The target is four and a half LIM domains protein 5-like, from Neognathae, possibly a single domain of it.

Target sequence: MENPTRMTSNRTDCHYCLQSLRGRKYALREENTYCVACYDSLFANPCEECKQPIECDSKDLAYKGRHWHEGCFKCAKCSRSLVEKPFAAKDELLLCTECYSDEYSSKCFHCQKTIMP

Starting binder: GNPIRNISVTLEMEDPDGNPIFGPVMAARRRDGSDDEKYLKKLKKRIRKEMKAFIKKIKKKKKKKKQ

Predicted complex (target, then binder):
């Protein structure tokens, strides 16, 4: 006899170290729960800018499978923050609207449209 | 407490020459459900407004090159 609800709906133990998560911050991954320490050790994404892991307690800004710390999400040309701002992206370079607008008026955009998979 | 969950959302649009541009990447926190949908709708509306302003600025610079 199956249970129509999820069979893990009431579990709050870390899936890796088995310590209780009751009343504590924890992370979810593929329907499993983890304490912060285990999650960071096992699964933290590396930041594209600084190459260090992004702890689950920190904001992980994600774009097309790449990840940044909040403080690392900045324009490649002027280094100003892109947090909560529109941006342009080509390959692995992020540009703020100001820098992109300046380059838009003076460069060929064919290379931006020809991207290898 | 609630689980820690990072959800990033943005919108992709094209500039006048067909190159992709993106709105702000906004992190959203998951809670018990329905309010997240209203929050995401509000974020998407804000993102679209900012992207339209960006495209307008690019169009202005393109017209200046025309002479």

Every structure and outcome here comes from computer prediction, and none has been measured in the laboratory.

I21M, in the binder's second strand, leaves predicted binding about level. Ile21 rests against the target's Tyr100, but the methionine variant cannot be placed reliably, so the tie says little about that contact. The starting design remains the running best.

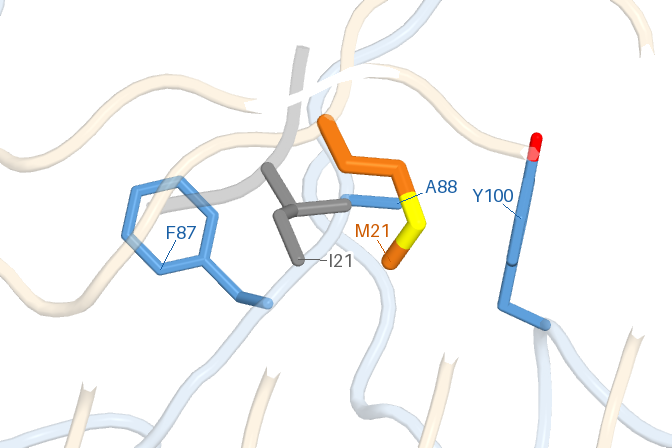
I21M beside target Phe87, Ala88 and Tyr100, with the old side chain gray, the new one orange and target residues blue. Here and below, any dashes link polar atoms that lie close in one sampled model; the text goes by what most predictions agree on, which may be fewer bonds.

With M26T, on the same strand, the modelled interaction gets much stronger. Met26 lies against target Glu84; threonine keeps that contact and adds a hydrogen bond. The binder's Val25 also gains a backbone hydrogen bond to Glu84, so threonine's hydroxyl and its preference for strands may both help. This becomes the running best.

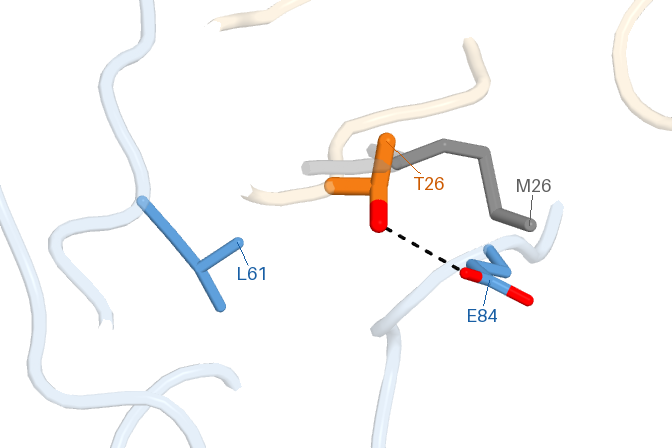
M26T with target Leu61 and Glu84.

K65R, near the end of the binder's helix, makes no appreciable difference to predicted binding. Lysine hydrogen-bonds to the backbone of target Ser105, while arginine bonds to that of Tyr104 and touches Tyr104 and Cys108. The exchange looks even, and lysine stays.

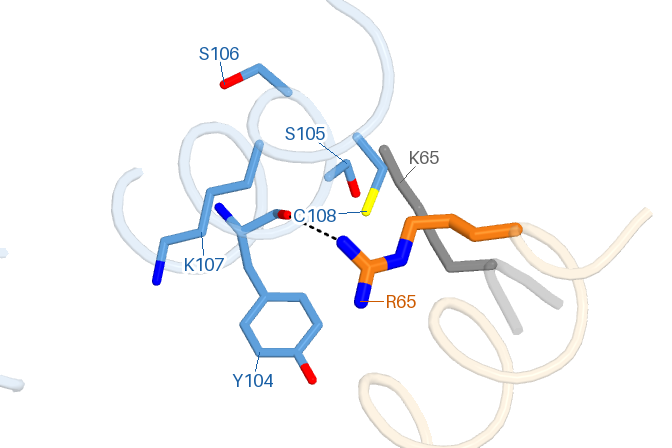
K65R with target Tyr104 through Cys108.

I47L, in the helix, is predicted to weaken binding. Isoleucine covers target Glu84, Lys85 and Pro86, but leucine reaches only the latter two. The binder's first strand also loses hydrogen bonds to the backbone of target Asp60 and Ala62. Moving one branch point may disturb the wider fit, and Ile47 is retained.

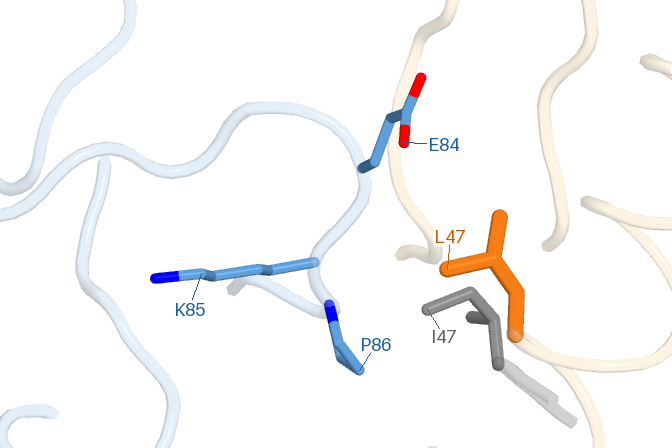
I47L with target Glu84, Lys85 and Pro86.

T10K+V25A+I58A is predicted to destabilize the complex severely and is dropped. In the first strand, position 10 only grazes the target either way. Val25 sits against target Leu61, Tyr63, Phe73 and Phe87, whereas alanine merely brushes Leu61 and Ala62. In the helix, Ala58 gives up isoleucine's hold on target Ser101 and Tyr104, and the binder shifts. Lost hydrophobic packing is a plausible cause, though the substitutions cannot be separated.

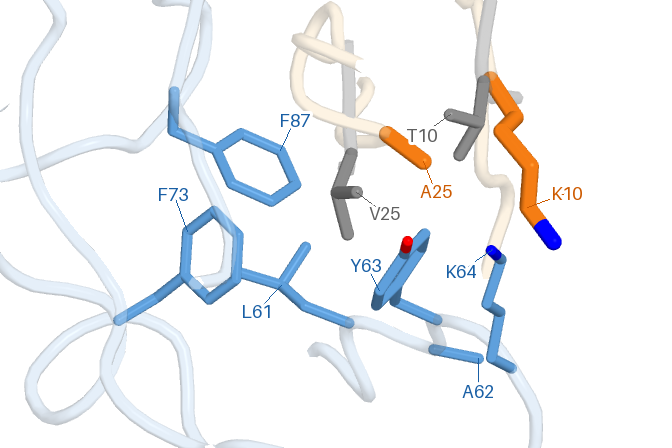
V25A and T10K with target Leu61, Tyr63, Phe73, Phe87 and neighbours.

I58L is predicted to improve binding. Leucine keeps isoleucine's contacts with target Ser101 and Tyr104 and also reaches Tyr100. Its shape probably fits these aromatic rings better, and leucine is comfortable in a helix. The running best now carries Leu58.

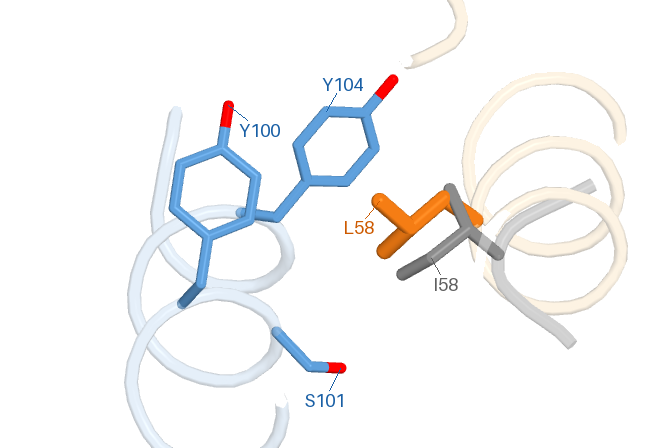
I58L with target Tyr100, Ser101 and Tyr104.

Under P20L+F54K+K61F, the modelled interaction gets much weaker, and no dependable arrangement emerges. Before the change, Pro20 in the second strand skims target Ala88. On the binder's helix, Phe54 lies against target Thr97, Tyr100 and Ser101, and Lys61 hydrogen-bonds to Ser101 and Ser105. Putting charge at a packing position and a ring at a hydrogen-bonding one could each be costly. None is kept.

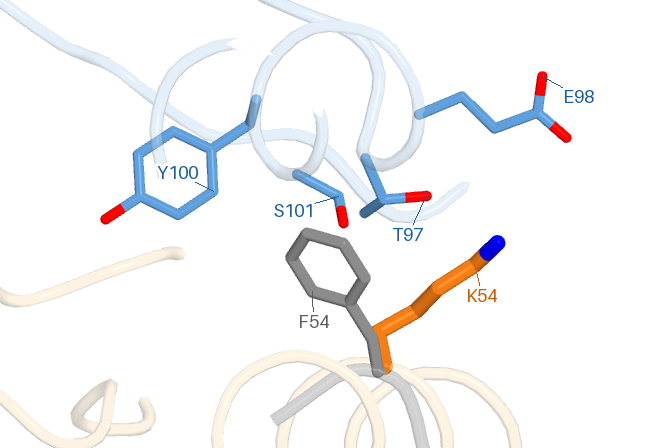
F54K with target Thr97, Glu98, Tyr100 and Ser101.

M51Q+L58F, both in the helix, is predicted to impair binding greatly and is set aside. Glutamine still meets target Pro86, and phenylalanine adds Ser105 to leucine's partners. However, binder Val25 and Thr26 lose their hydrogen bonds to target Glu84. The polar amide or the bulky ring may be responsible; either way, touching more residues does not guarantee a better fit.

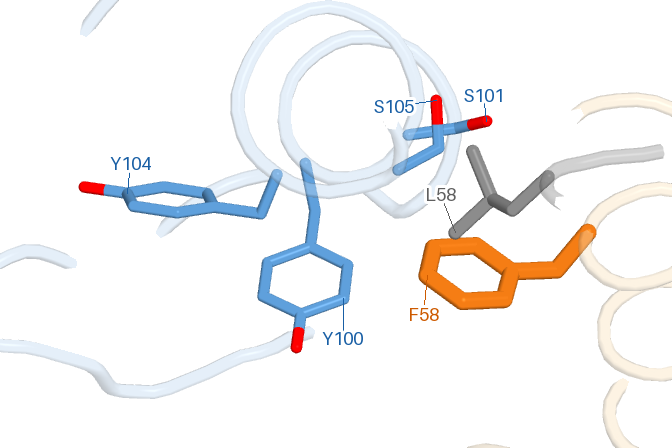
L58F with target Tyr100, Ser101, Tyr104 and Ser105.

Predicted binding holds steady with F22T, in the second strand. Threonine gives up the ring's contacts with target Lys64 and Ala89, but keeps Tyr63, Phe87 and the backbone hydrogen bond to Phe87. Binder Glu12 gains a salt bridge to Lys64, perhaps compensating. The ring seems dispensable, though the running best is unchanged.

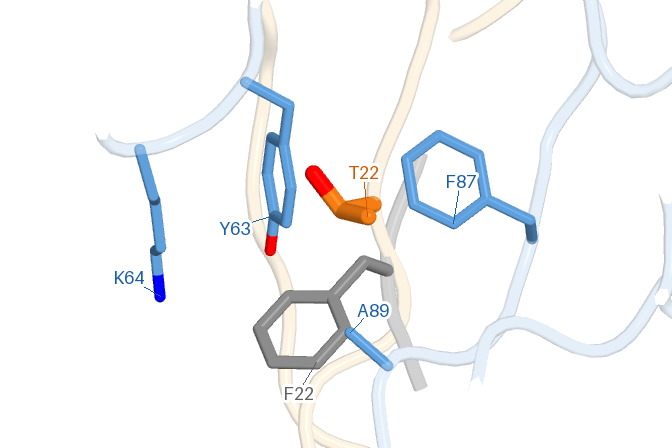
F22T with target Tyr63, Lys64, Phe87 and Ala89.

K65R, now on the Leu58 background, leaves the modelled interaction essentially as it is. Here lysine and arginine both lean on target Phe109, which suggests little preference between these long, positive side chains. Lysine stays.

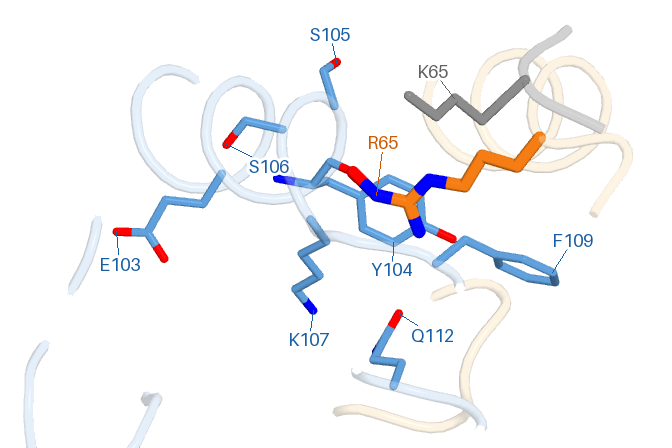
K65R with target Tyr104, Ser105, Phe109 and nearby residues.

F22V+A28V+K49R is predicted to stabilize the complex and becomes the running best. Val22, like threonine, keeps target Tyr63 and Phe87 and the backbone hydrogen bond. Position 28 in the strand and position 49 in the helix make no lasting target contact before or after. Elsewhere, binder Glu12 gains a hydrogen bond to Tyr63, and binder Asp17 a salt bridge to target Lys107. The valines may steady the strand, but no single substitution can take the credit.

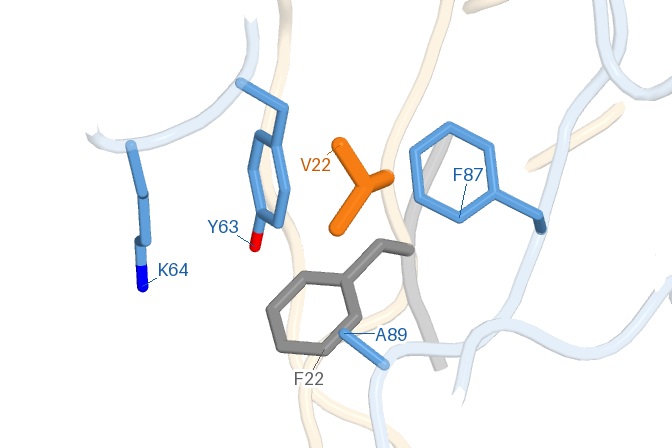
F22V with target Tyr63, Lys64, Phe87 and Ala89.

D15E+R29Q+L58E is predicted to weaken binding sharply, leaving no trustworthy placement, and is discarded. In the running best, Asp15 of the first strand hydrogen-bonds to target Tyr100, Arg29 of the second bonds to the backbone of target Asp57, and Leu58 nestles against Tyr100 and Tyr104. A carboxylate seems ill suited to replace leucine between those rings, although the other substitutions may contribute.

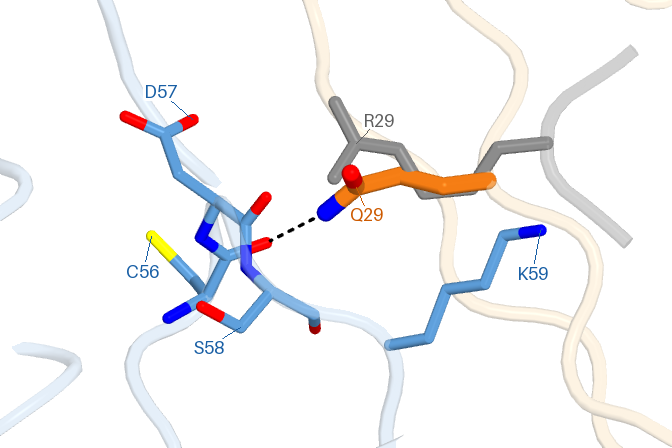
R29Q with target Cys56, Asp57, Ser58 and Lys59.

With M51L alone, the modelled interaction gets far weaker. Methionine rests on target Pro86, which leucine scarcely reaches, and the helix's Tyr39 and Leu43 lose contact with target Glu84. Methionine's long, flexible, nonpolar chain may seat the helix in a way branched leucine cannot. Met51 stays.

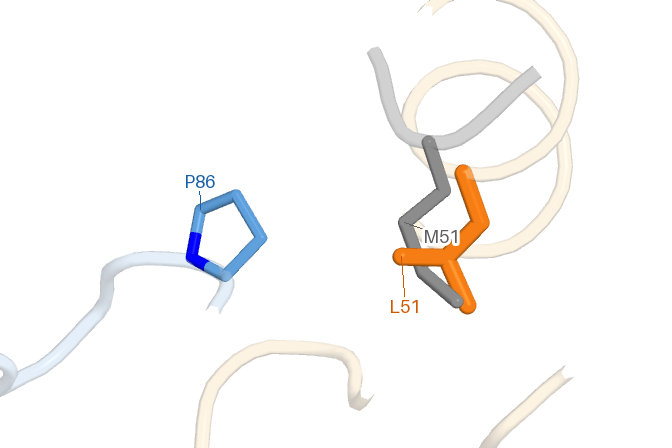
M51L with target Pro86.

R29S has no clear effect on predicted binding and is not adopted. Serine loses arginine's packing and hydrogen bond with target Asp57, so these appear to matter little. That also makes position 29 a less likely cause of the decline with D15E+R29Q+L58E.

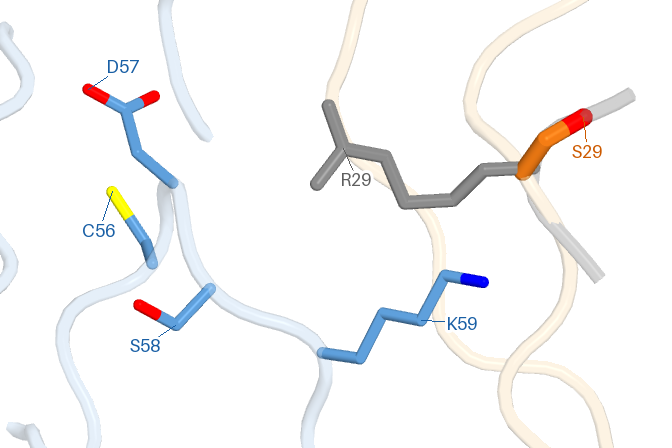
R29S with target Cys56, Asp57, Ser58 and Lys59.

P16A+F54H+K61E is predicted to destabilize the complex heavily and is rejected. Pro16, in a binder loop, only brushes target Tyr104. Histidine makes the packing position at 54 more polar, while glutamate reverses the charge at 61 and cannot donate lysine's hydrogen bonds to target Ser101 and Ser105. Those are plausible costs, but the variant's placement is too uncertain to tell.

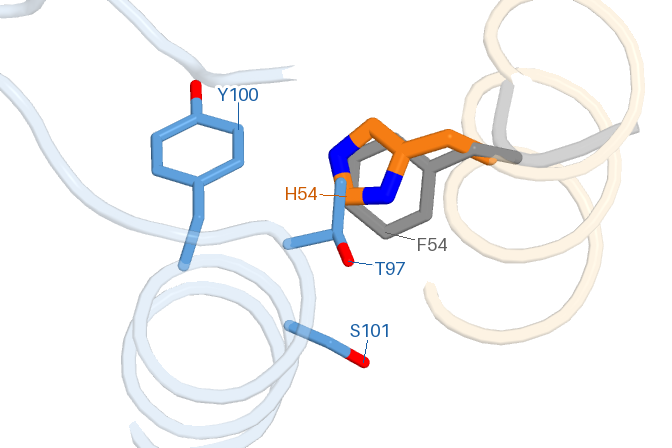
F54H, with the variant laid onto the earlier design's pose, beside target Thr97, Tyr100 and Ser101.

D17I+K65L is predicted to impair binding. In the loop, isoleucine still touches target Tyr104 but loses aspartate's hydrogen bond to it and the salt bridge to Lys107. On the helix, leucine forfeits lysine's hydrogen bond to the Tyr104 backbone. This edge of the site seems to favor polar partners, and both original residues stay.

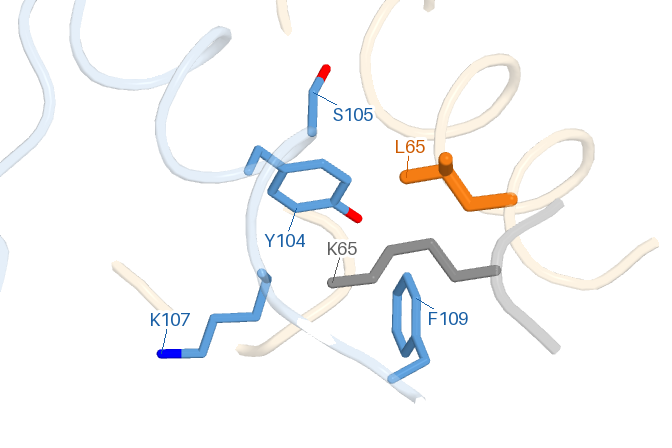
K65L with target Tyr104, Ser105, Lys107 and Phe109.

P24I+K66Q is predicted to strengthen binding. In the second strand, Pro24 lies against target Glu84, whereas isoleucine settles against Leu61, Phe73 and Phe87. Binder Thr26 and Val28 gain contacts with target Lys59 and Asp57, respectively. Position 66, at the binder's tail, has no stable target contact in either form. A strand-friendly side chain reaching the hydrophobic patch is the likelier explanation, although it is not tested alone. Both substitutions are kept.

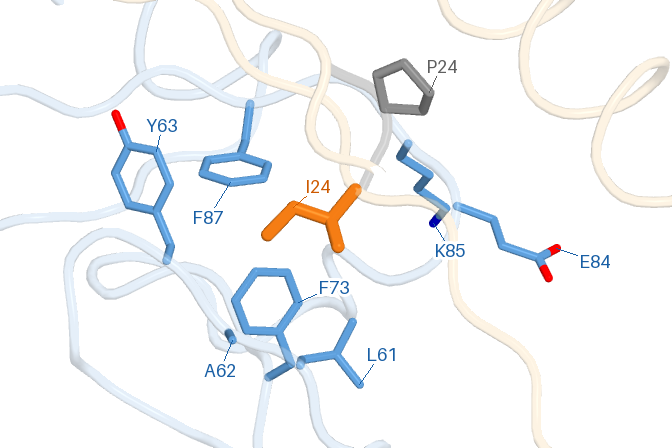
P24I with target Leu61, Phe73, Glu84, Phe87 and neighbours.

That variant is the best overall, combining F22V+P24I+M26T+A28V+K49R+I58L+K66Q. Its interface is modelled with confidence, and it is predicted to bind far more strongly than the starting design.

Final binder: GNPIRNISVTLEMEDPDGNPIVGIVTAVRRRDGSDDEKYLKKLKKRIRREMKAFIKKLKKKKKKKQQ

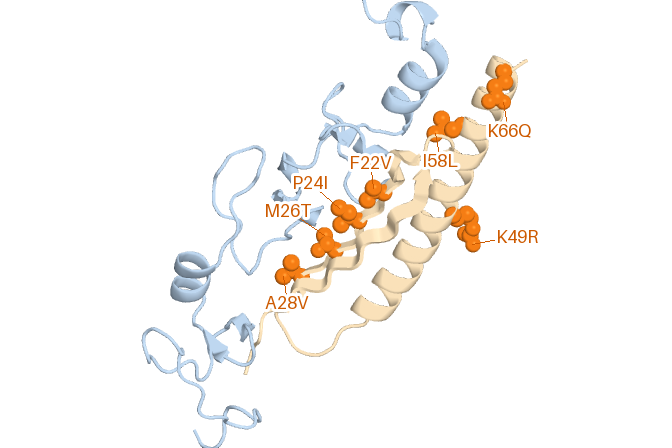
The final complex, with the target pale blue, the binder pale orange and side chains that differ from the start as orange spheres.

For this target, the predictions favor a binder strand that pairs with the backbone at Phe87 and Ala89 and presents branched hydrophobic side chains to Leu61, Tyr63, Phe73 and Phe87. Binder Val22 and Ile24 fill that role in the final design. Threonine is preferred over methionine at 26, although it ends up against target Lys59 and Leu61, without its earlier hydrogen bond.

On the binder's helix, they favor Ile47 against target Glu84, Met51 on Pro86, and Phe54 and Leu58 along the target helix bearing Tyr100 and Tyr104. Polar partners surround this packing: binder Asp15 for Tyr100, Asp17 for Tyr104 and Lys107, and Lys61 for Ser101 and Ser105. Support for Phe54 and these polar residues comes from contacts and combined substitutions, so it is less direct. Positions 29 and 65 tolerate some change.

The predictions argue against leucine at 47 or 51 and, more tentatively, against shrinking the hydrophobic contacts, putting charge at 54 or 58, enlarging 58 to a ring, or removing the hydrogen-bonding groups at the rim.